The surface this nanobody covers is mostly helical. It belongs to a bacterial ABM domain-containing protein, and it offers a mix of chemistry: a tyrosine and two positively charged side chains along one helix, followed by a patch of histidine, methionine and isoleucine.

Target sequence: MIVAAFKYKVNPEFQEEFEGLYSYARKHVSMIEGYDGHEVYNGENGHNMLVVYFKDKDSFLIWDEHPEHKKYKERGKTEIFESYDVSVGEVFERHTK

Starting nanobody: QVQLQESGGGLVQAGGSLRLSCAASGRTLDNYIVGWFRQAPGKEREFVAAILVTYGYTNYADSVKGRFTISRDNAKNTVYLQMNSLKPEDTAVYYCAALDLFSPSDEYDYWGQGTQVTVSS

Computed backbone of the complex, before any changes:
Amino acid sequence: MIVAAFKYKVNPEFQEEFEGLYSYARKHVSMIEGYDGHEVYNGENGHNMLVVYFKDKDSFLIWDEHPEHKKYKERGKTEIFESYDVSVGEVFERHTK
Amino acid sequence: QVQLQESGGGLVQAGGSLRLSCAASGRTLDNYIVGWFRQAPGKEREFVAAILVTYGYTNYADSVKGRFTISRDNAKNTVYLQMNSLKPEDTAVYYCAALDLFSPSDEYDYWGQGTQVTVSS
């Protein structure tokens, strides 16, 4: 299982554009085989975290290397996000209740 | 903005096949997920299949995997549901619906009127 953790703060002047791109992205990724859900955590002062789950690395790479996703990542890096921190890892231990 | 119309429903014997069509007007389907849903008498509407029209990614309910195939004809702005190996439990009104990829809503906002599929034993 692959977990992608994306911490971000949106530049307020790009909030509407972010909401449109996020809507596109979550609907697109949900159709990729091996997508296993996502969660959004909204923190104080506009600090947010998006967590996306994939069954394996190949499924993650379909999404990560998709031309439209690359385009939106570049837009985020240059304009939309005031700050961001992305971590992607393979899960070697998970506990749930 | 987008209007959807289903066709191709009818009466068929168990083990038979039907192809449903979902023709769109007003907008092309390029920025939509198109889904098929069905509702049997006395039951809740349930998901059947969906296609991300631009990229051709498909998703199926477990109950129809291997029997149903969703597809698109770009020239006709139409999505199809090929239903093979039909069973009496497939009897329902079938609806197509469209989900706008760029809308803030996660709901299918555009629905057809439905087409009846009846599978006799």

Numbering runs sequentially along each chain, not by an antibody scheme. At the start, the binder's CDR3 loop lies against target S23, Y24, R26 and K27, while CDR2 covers H28, M31, I32 and H66. Every structure and effect here is a computer model's prediction, not a measurement.

Each step changes binder positions in the current lead, the best design so far. The residues they are said to touch belong to the target.

## Step 1: Positions 33 and 99

Binder I33 rests against target K27 and M31, and L99 against K27. Suppose we introduce I to V at position 33 and L to P at position 99. What happens to binding?

Result: It is predicted to weaken, and the binder cannot be placed reliably. Valine may leave a gap, and proline may distort the base of CDR3.

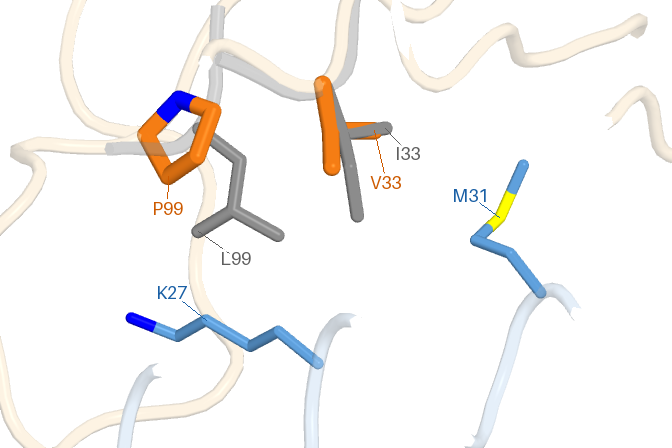
I to V at position 33 and L to P at position 99, overlaid on the earlier pose, with old side chains gray, new ones orange and target K27 and M31 blue. Here and below, any dashes link polar atoms that lie close in one sampled model; a bond that most other predictions lack is treated as absent in the text.

## Step 2: Positions 57, 102 and 103

Y57 touches H28, M31 and I32, F102 meets Y24, and the S103 backbone hydrogen-bonds to S23 and K27. Is it neutral to combine Y to L at position 57, F to D at position 102 and S to D at position 103?

Result: No, it is predicted to be detrimental, with no dependable pose. Burying adjacent negative charges where a ring once sat may be costly.

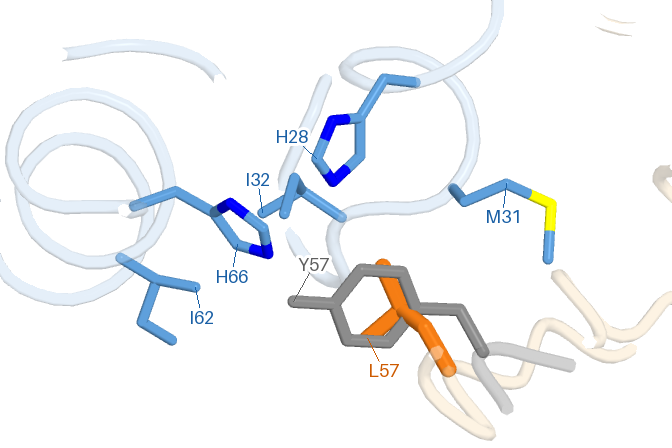
Y to L at position 57, near target H28, M31 and I32.

## Step 3: Positions 33, 99 and 106

I33 and L99 both touch K27, I33 also meets M31, and D106 forms a salt bridge with R26. How do I to L at position 33, L to I at position 99 and D to A at position 106 affect affinity?

Result: Predicted affinity decreases, and the placement becomes uncertain. Alanine cannot form the salt bridge, though the reshaped hydrophobic side chains may also matter.

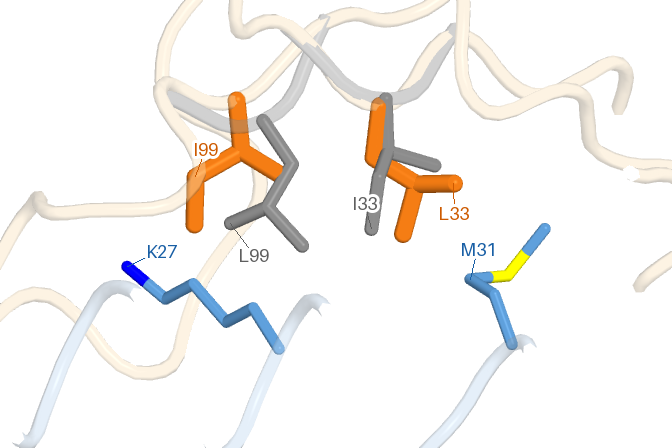
I to L at position 33 and L to I at position 99, overlaid on the earlier pose beside target K27 and M31.

## Step 4: Positions 57 and 101

Y57 covers H28, M31 and I32. L101 lies against Y24 and K27, its backbone bonding to S23 and Y24. Do Y to L at position 57 and L to N at position 101 compromise binding?

Result: No, predicted binding roughly matches the current lead, which stays. L57 keeps the same partners, and N101 still touches Y24 and bonds to its backbone. Asparagine branches at the same carbon as leucine, so shape may count for more than greasiness here.

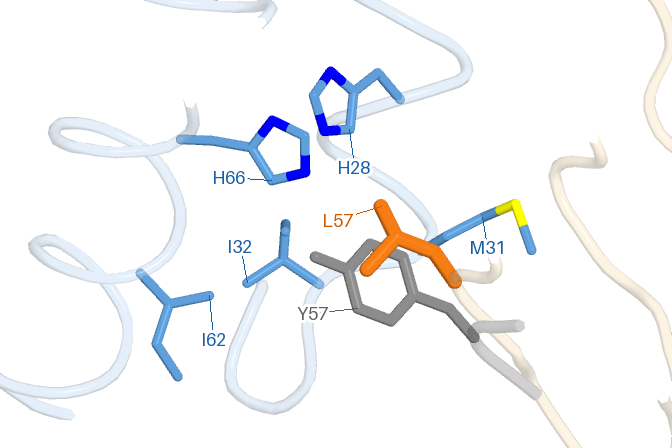
Y to L at position 57, with target H28, M31, I32, I62 and H66.

## Step 5: Positions 55 and 102

Y55 sits against H28 and H66, and F102 against Y24. Is a variant with Y to E at position 55 and F to W at position 102 worth pursuing?

Result: Yes, it is predicted to bind far better and becomes the current lead. E55 keeps both histidine contacts and adds a hydrogen bond to H66. W102 spreads across G20, L21, Y24 and Y72, plausibly because glycine leaves room on the helix for a broad ring. Either change, or both, could supply the gain.

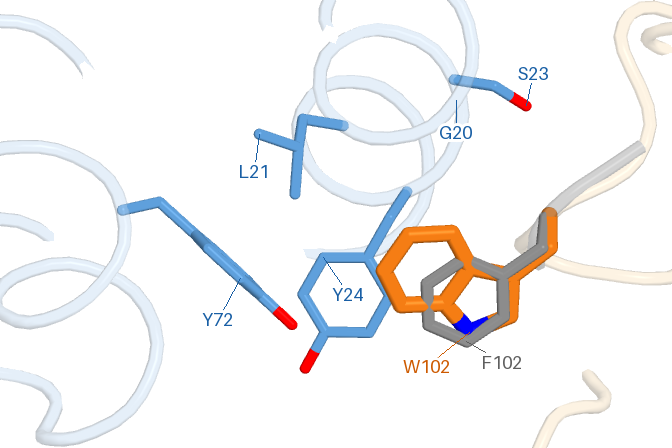
F to W at position 102, with target G20, L21, Y24 and Y72.

## Step 6: Positions 51 and 58

I51 and T58 only graze M31. True or false: with I to V at position 51 and T to L at position 58, the binder falls behind the current lead?

Result: True, it is expected to bind less well. Both positions stay marginal, while W102 loses Y72 and Y57 picks up H28. The contacts offer no clear explanation.

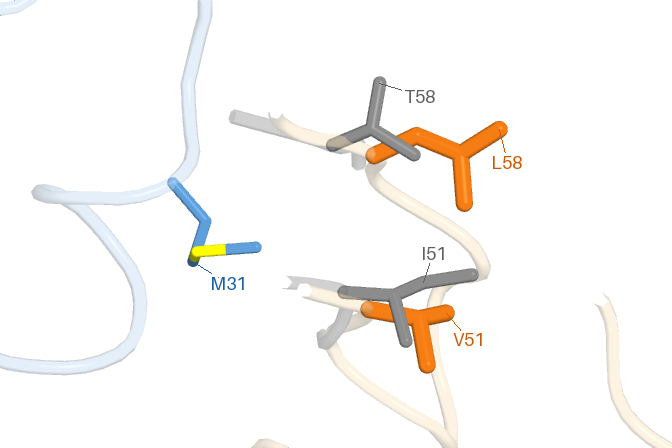
I to V at position 51 and T to L at position 58, near target M31.

## Step 7: Positions 50 and 101

A50 just brushes M31, while L101 engages S23, Y24 and K27. Suppose we make A to W at position 50 and L to A at position 101. How does binding respond?

Result: It is predicted to weaken sharply, leaving no trustworthy pose. Tryptophan may crowd its neighbours, and alanine removes most of a side chain that rests on the helix.

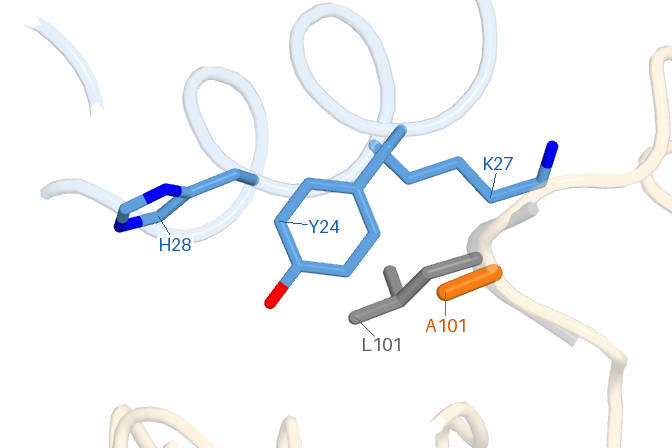
L to A at position 101, with target Y24, K27 and H28.

## Step 8: Positions 55, 102 and 103

E55 meets H28 and H66, W102 covers the patch around Y24, and the S103 backbone bonds to S23 and K27. Are E to Y at position 55, W to D at position 102 and S to D at position 103 neutral together?

Result: No, they are highly detrimental in the prediction. Y55 gains P67 and E68, but D102 hardly reaches the target and L101 loses both backbone bonds. As in step 2, the paired aspartates seem to loosen CDR3.

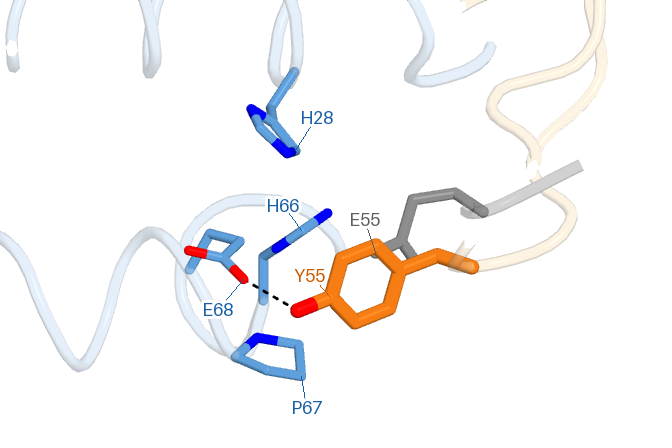
E to Y at position 55, with target H28, H66, P67 and E68.

## Step 9: Positions 59 and 104

N59 touches M31, and the P104 backbone hydrogen-bonds to R26. What do N to P at position 59 and P to R at position 104 do to affinity?

Result: Computed affinity increases, making this the current lead. Both positions keep their contacts, R104 also reaches E19, and E55 gains a hydrogen bond to H28. Arginine's positive charge may suit the acidic E19, though proline could also help by stiffening CDR2.

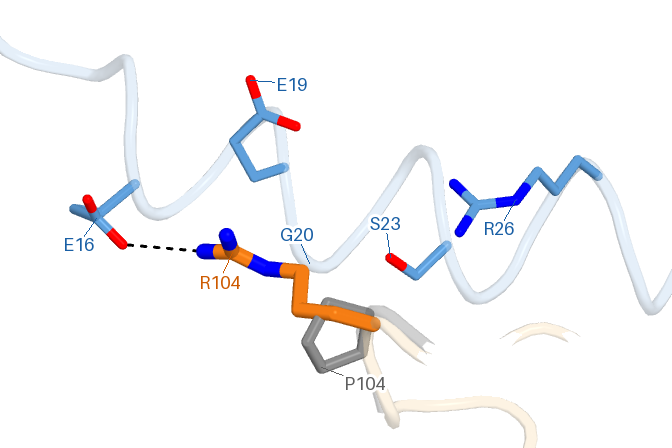
P to R at position 104, with target E16, E19 and R26.

## Step 10: Positions 57 and 105

Y57 now touches I32 and E33, and the S105 backbone bonds to K27. Do Y to W at position 57 and S to N at position 105 compromise binding?

Result: Yes, modelled binding suffers. Yet W57 spans H28, M31, I32, I62 and H66, and N105 keeps the backbone bond. The contacts don't explain the loss, a reminder that touching more of the target guarantees nothing.

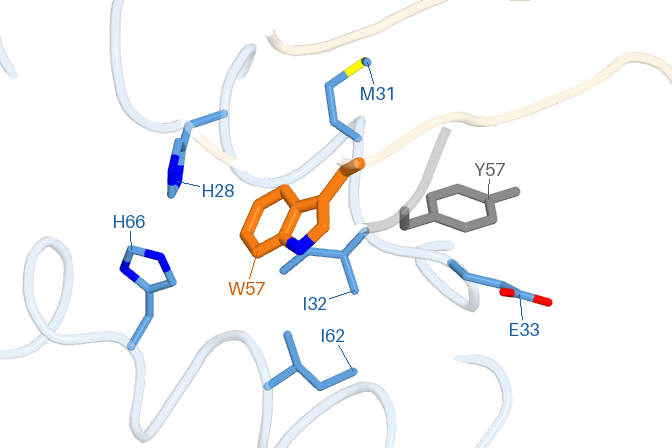
Y to W at position 57, with target H28, M31, I32, E33, I62 and H66.

## Step 11: Positions 101 and 106

L101 lies on Y24 and K27, and D106 pairs with R26. Is L to V at position 101 with D to N at position 106 worth pursuing?

Result: No, it is predicted to bind far worse, with no settled pose. Asparagine lacks the charge for a salt bridge, and valine, branching next to the backbone, may fit the helix poorly.

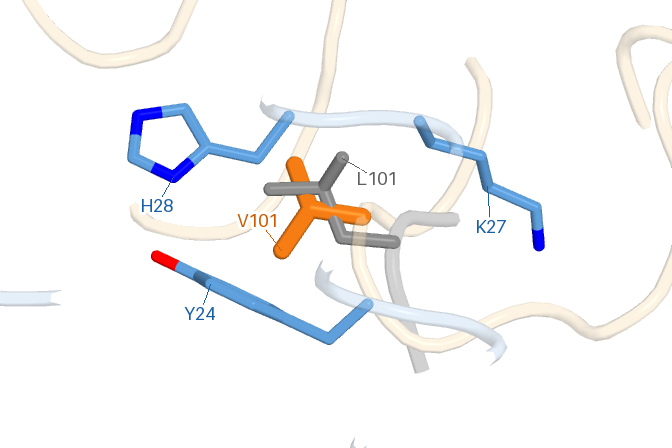
L to V at position 101, overlaid on the earlier pose beside target Y24, K27 and H28.

## Step 12: Positions 51 and 101

I51 skims M31, and L101 contacts Y24 and K27. True or false: after I to R at position 51 and L to F at position 101, the binder no longer matches the current lead?

Result: True, predicted binding is much poorer and the pose unreliable. Position 51 usually points into a nanobody's core, where a charge would be unwelcome, and phenylalanine may be too bulky at 101.

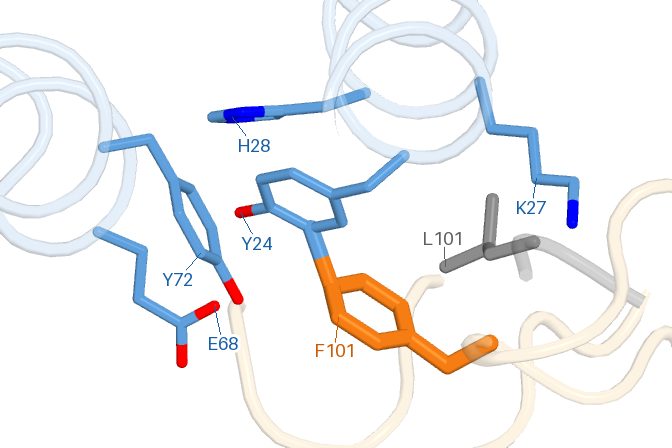
L to F at position 101, with target Y24, K27, H28, E68 and Y72.

## Step 13: Positions 57, 101 and 105

Y57 meets I32 and E33, L101 meets Y24 and K27, and the S105 backbone bonds to K27. Suppose we introduce Y to L at position 57, L to F at position 101 and S to L at position 105. What follows?

Result: Binding is expected to weaken greatly, and no convincing pose emerges. Leucine at 57 is tolerated in step 4, which points tentatively to F101 or L105.

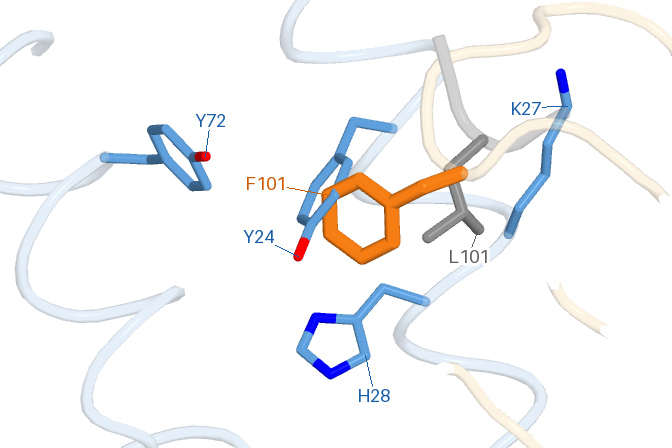
L to F at position 101, overlaid on the earlier pose near target Y24, K27, H28 and Y72.

## Step 14: Positions 101, 104 and 106

L101 touches Y24 and K27, R104 meets E19 and R26, and D106 pairs with R26. Is it neutral to make L to I at position 101, R to K at position 104 and D to Y at position 106?

Result: No, the predicted damage is large and the placement uncertain. Tyrosine gives up the salt bridge, and isoleucine shares valine's potentially awkward branching.

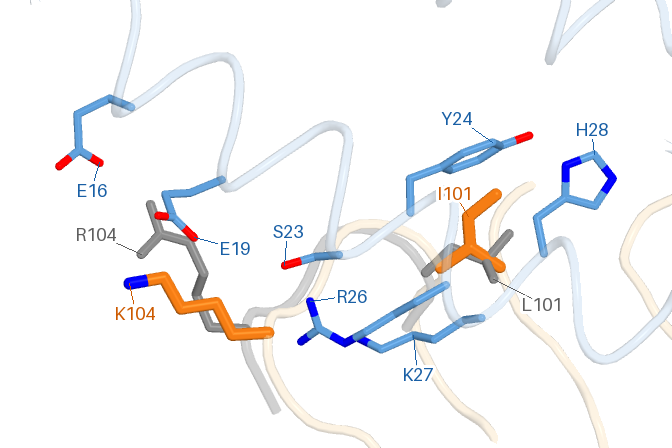
L to I at position 101 and R to K at position 104, overlaid on the earlier pose near target E19, Y24, R26 and K27.

## Step 15: Positions 54, 57 and 105

T54 has no consistent partner, Y57 touches I32 and E33, and the S105 backbone bonds to K27. How does affinity respond to T to S at position 54, Y to W at position 57 and S to N at position 105?

Result: Predicted affinity is about the same, so the current lead stays. W57 and N105 repeat their step 10 contacts. Only S54 distinguishes the two variants, so it appears to offset that loss, perhaps through loop shape, since it makes no lasting target contact.

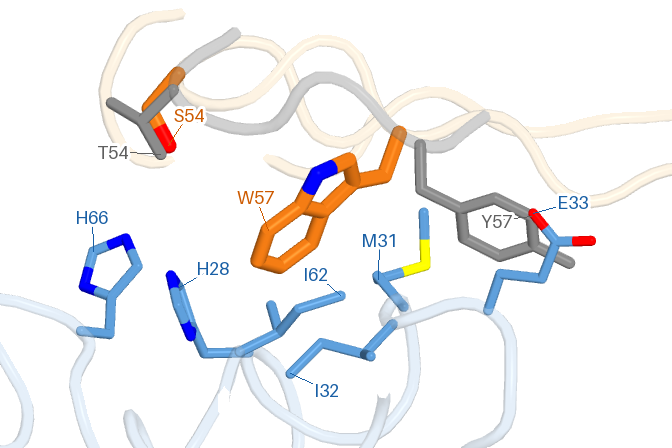
Y to W at position 57 and T to S at position 54, with target H28, M31, I32 and H66.

## Step 16: Positions 57, 59 and 106

Y57 rests on I32 and E33, P59 on M31, and D106 on R26. Do Y to N at position 57, P to K at position 59 and D to Q at position 106 compromise binding?

Result: Yes, predicted binding declines. N57 and K59 touch M31, K59 bonds to the S30 backbone, and Q106 hydrogen-bonds to S23 and R26. These may not repay the loss of the salt bridge and of L101's backbone bond to Y24.

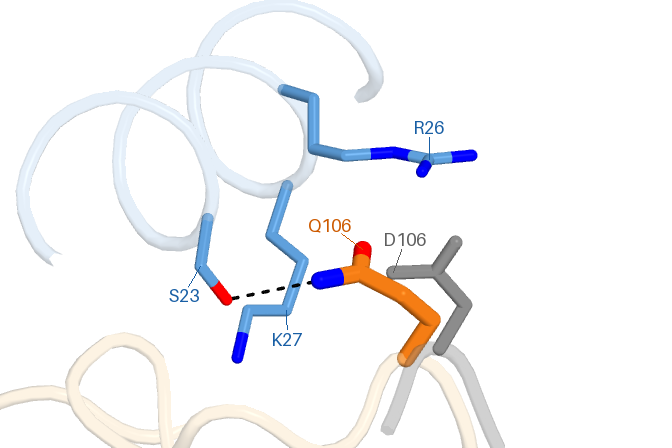
D to Q at position 106, with target S23, R26 and K27.

## Step 17: Positions 103 and 106

The S103 backbone bonds to K27, and D106 pairs with R26. Is S to L at position 103 with D to Q at position 106 worth taking further?

Result: No, modelled binding is far worse, without a reliable pose. The negative charge is gone again, and leucine may strain a turn that accommodates small serine.

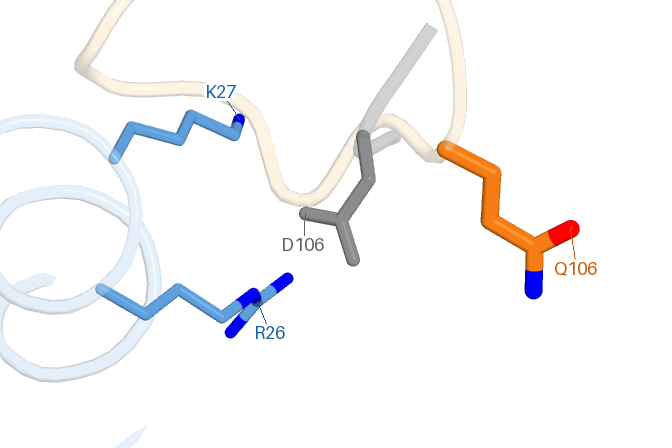
D to Q at position 106, overlaid on the earlier pose beside target R26 and K27.

## Step 18: Positions 54, 57 and 59

T54 has no regular contact, Y57 meets I32 and E33, and P59 touches M31. True or false: with T to S at position 54, Y to W at position 57 and P to T at position 59, binding falls short of the current lead?

Result: False, it is predicted to bind better and takes the lead. W57 again spans H28, M31, I32, I62 and H66, while T59 keeps M31. Compared with step 15, the advantage could come from gaining T59, keeping S105, or both.

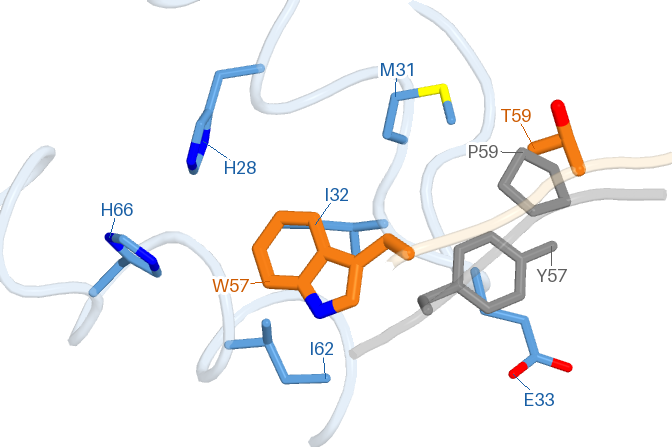
Y to W at position 57 and P to T at position 59, with target H28, M31, I32, I62 and H66.

## What this target wants

The step 18 design is the best overall, with far better predicted binding than the start. It carries E55 and W102 from step 5, R104 from step 9, and the new S54, W57 and T59.

Final sequence: QVQLQESGGGLVQAGGSLRLSCAASGRTLDNYIVGWFRQAPGKEREFVAAILVSEGWTTYADSVKGRFTISRDNAKNTVYLQMNSLKPEDTAVYYCAALDLWSRSDEYDYWGQGTQVTVSS

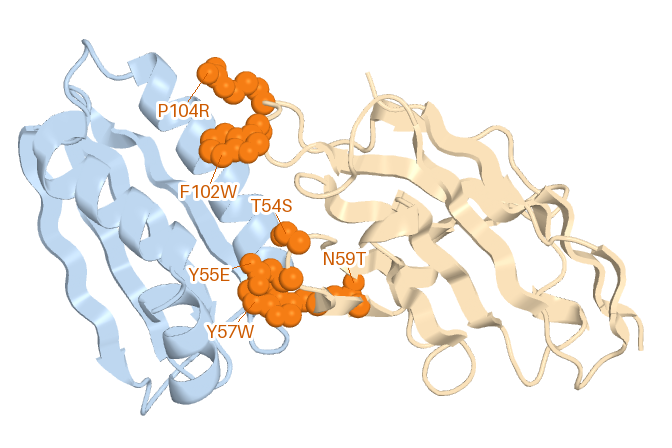
The final complex, with the target pale blue, the binder pale orange and side chains that differ from the start as orange spheres.

The predictions favor a broad aromatic side chain at each end of the site: binder W102 over target G20, L21 and Y24, and W57 over the patch around M31, I32 and I62. Neither is tested alone, and W57 appears in an improvement only alongside S54 and T59.

They also favor matched polar partners, with binder E55 hydrogen-bonding to H28 and H66, D106 pairing with R26, and R104 beside E19. In the middle, binder I33, L52, T59, L99 and L101 cover the helix from Y24 to M31, while the CDR3 backbone hydrogen-bonds to K27 and Y24.

The predictions disfavor paired aspartates at 102 and 103, losing the negative charge at 106, and disturbing I33 and L99. Position 101 seems to want leucine's shape: asparagine is tolerated, while every variant with alanine, valine, isoleucine or phenylalanine fares far worse. All of these changes come bundled with others, so the preferences remain inferences.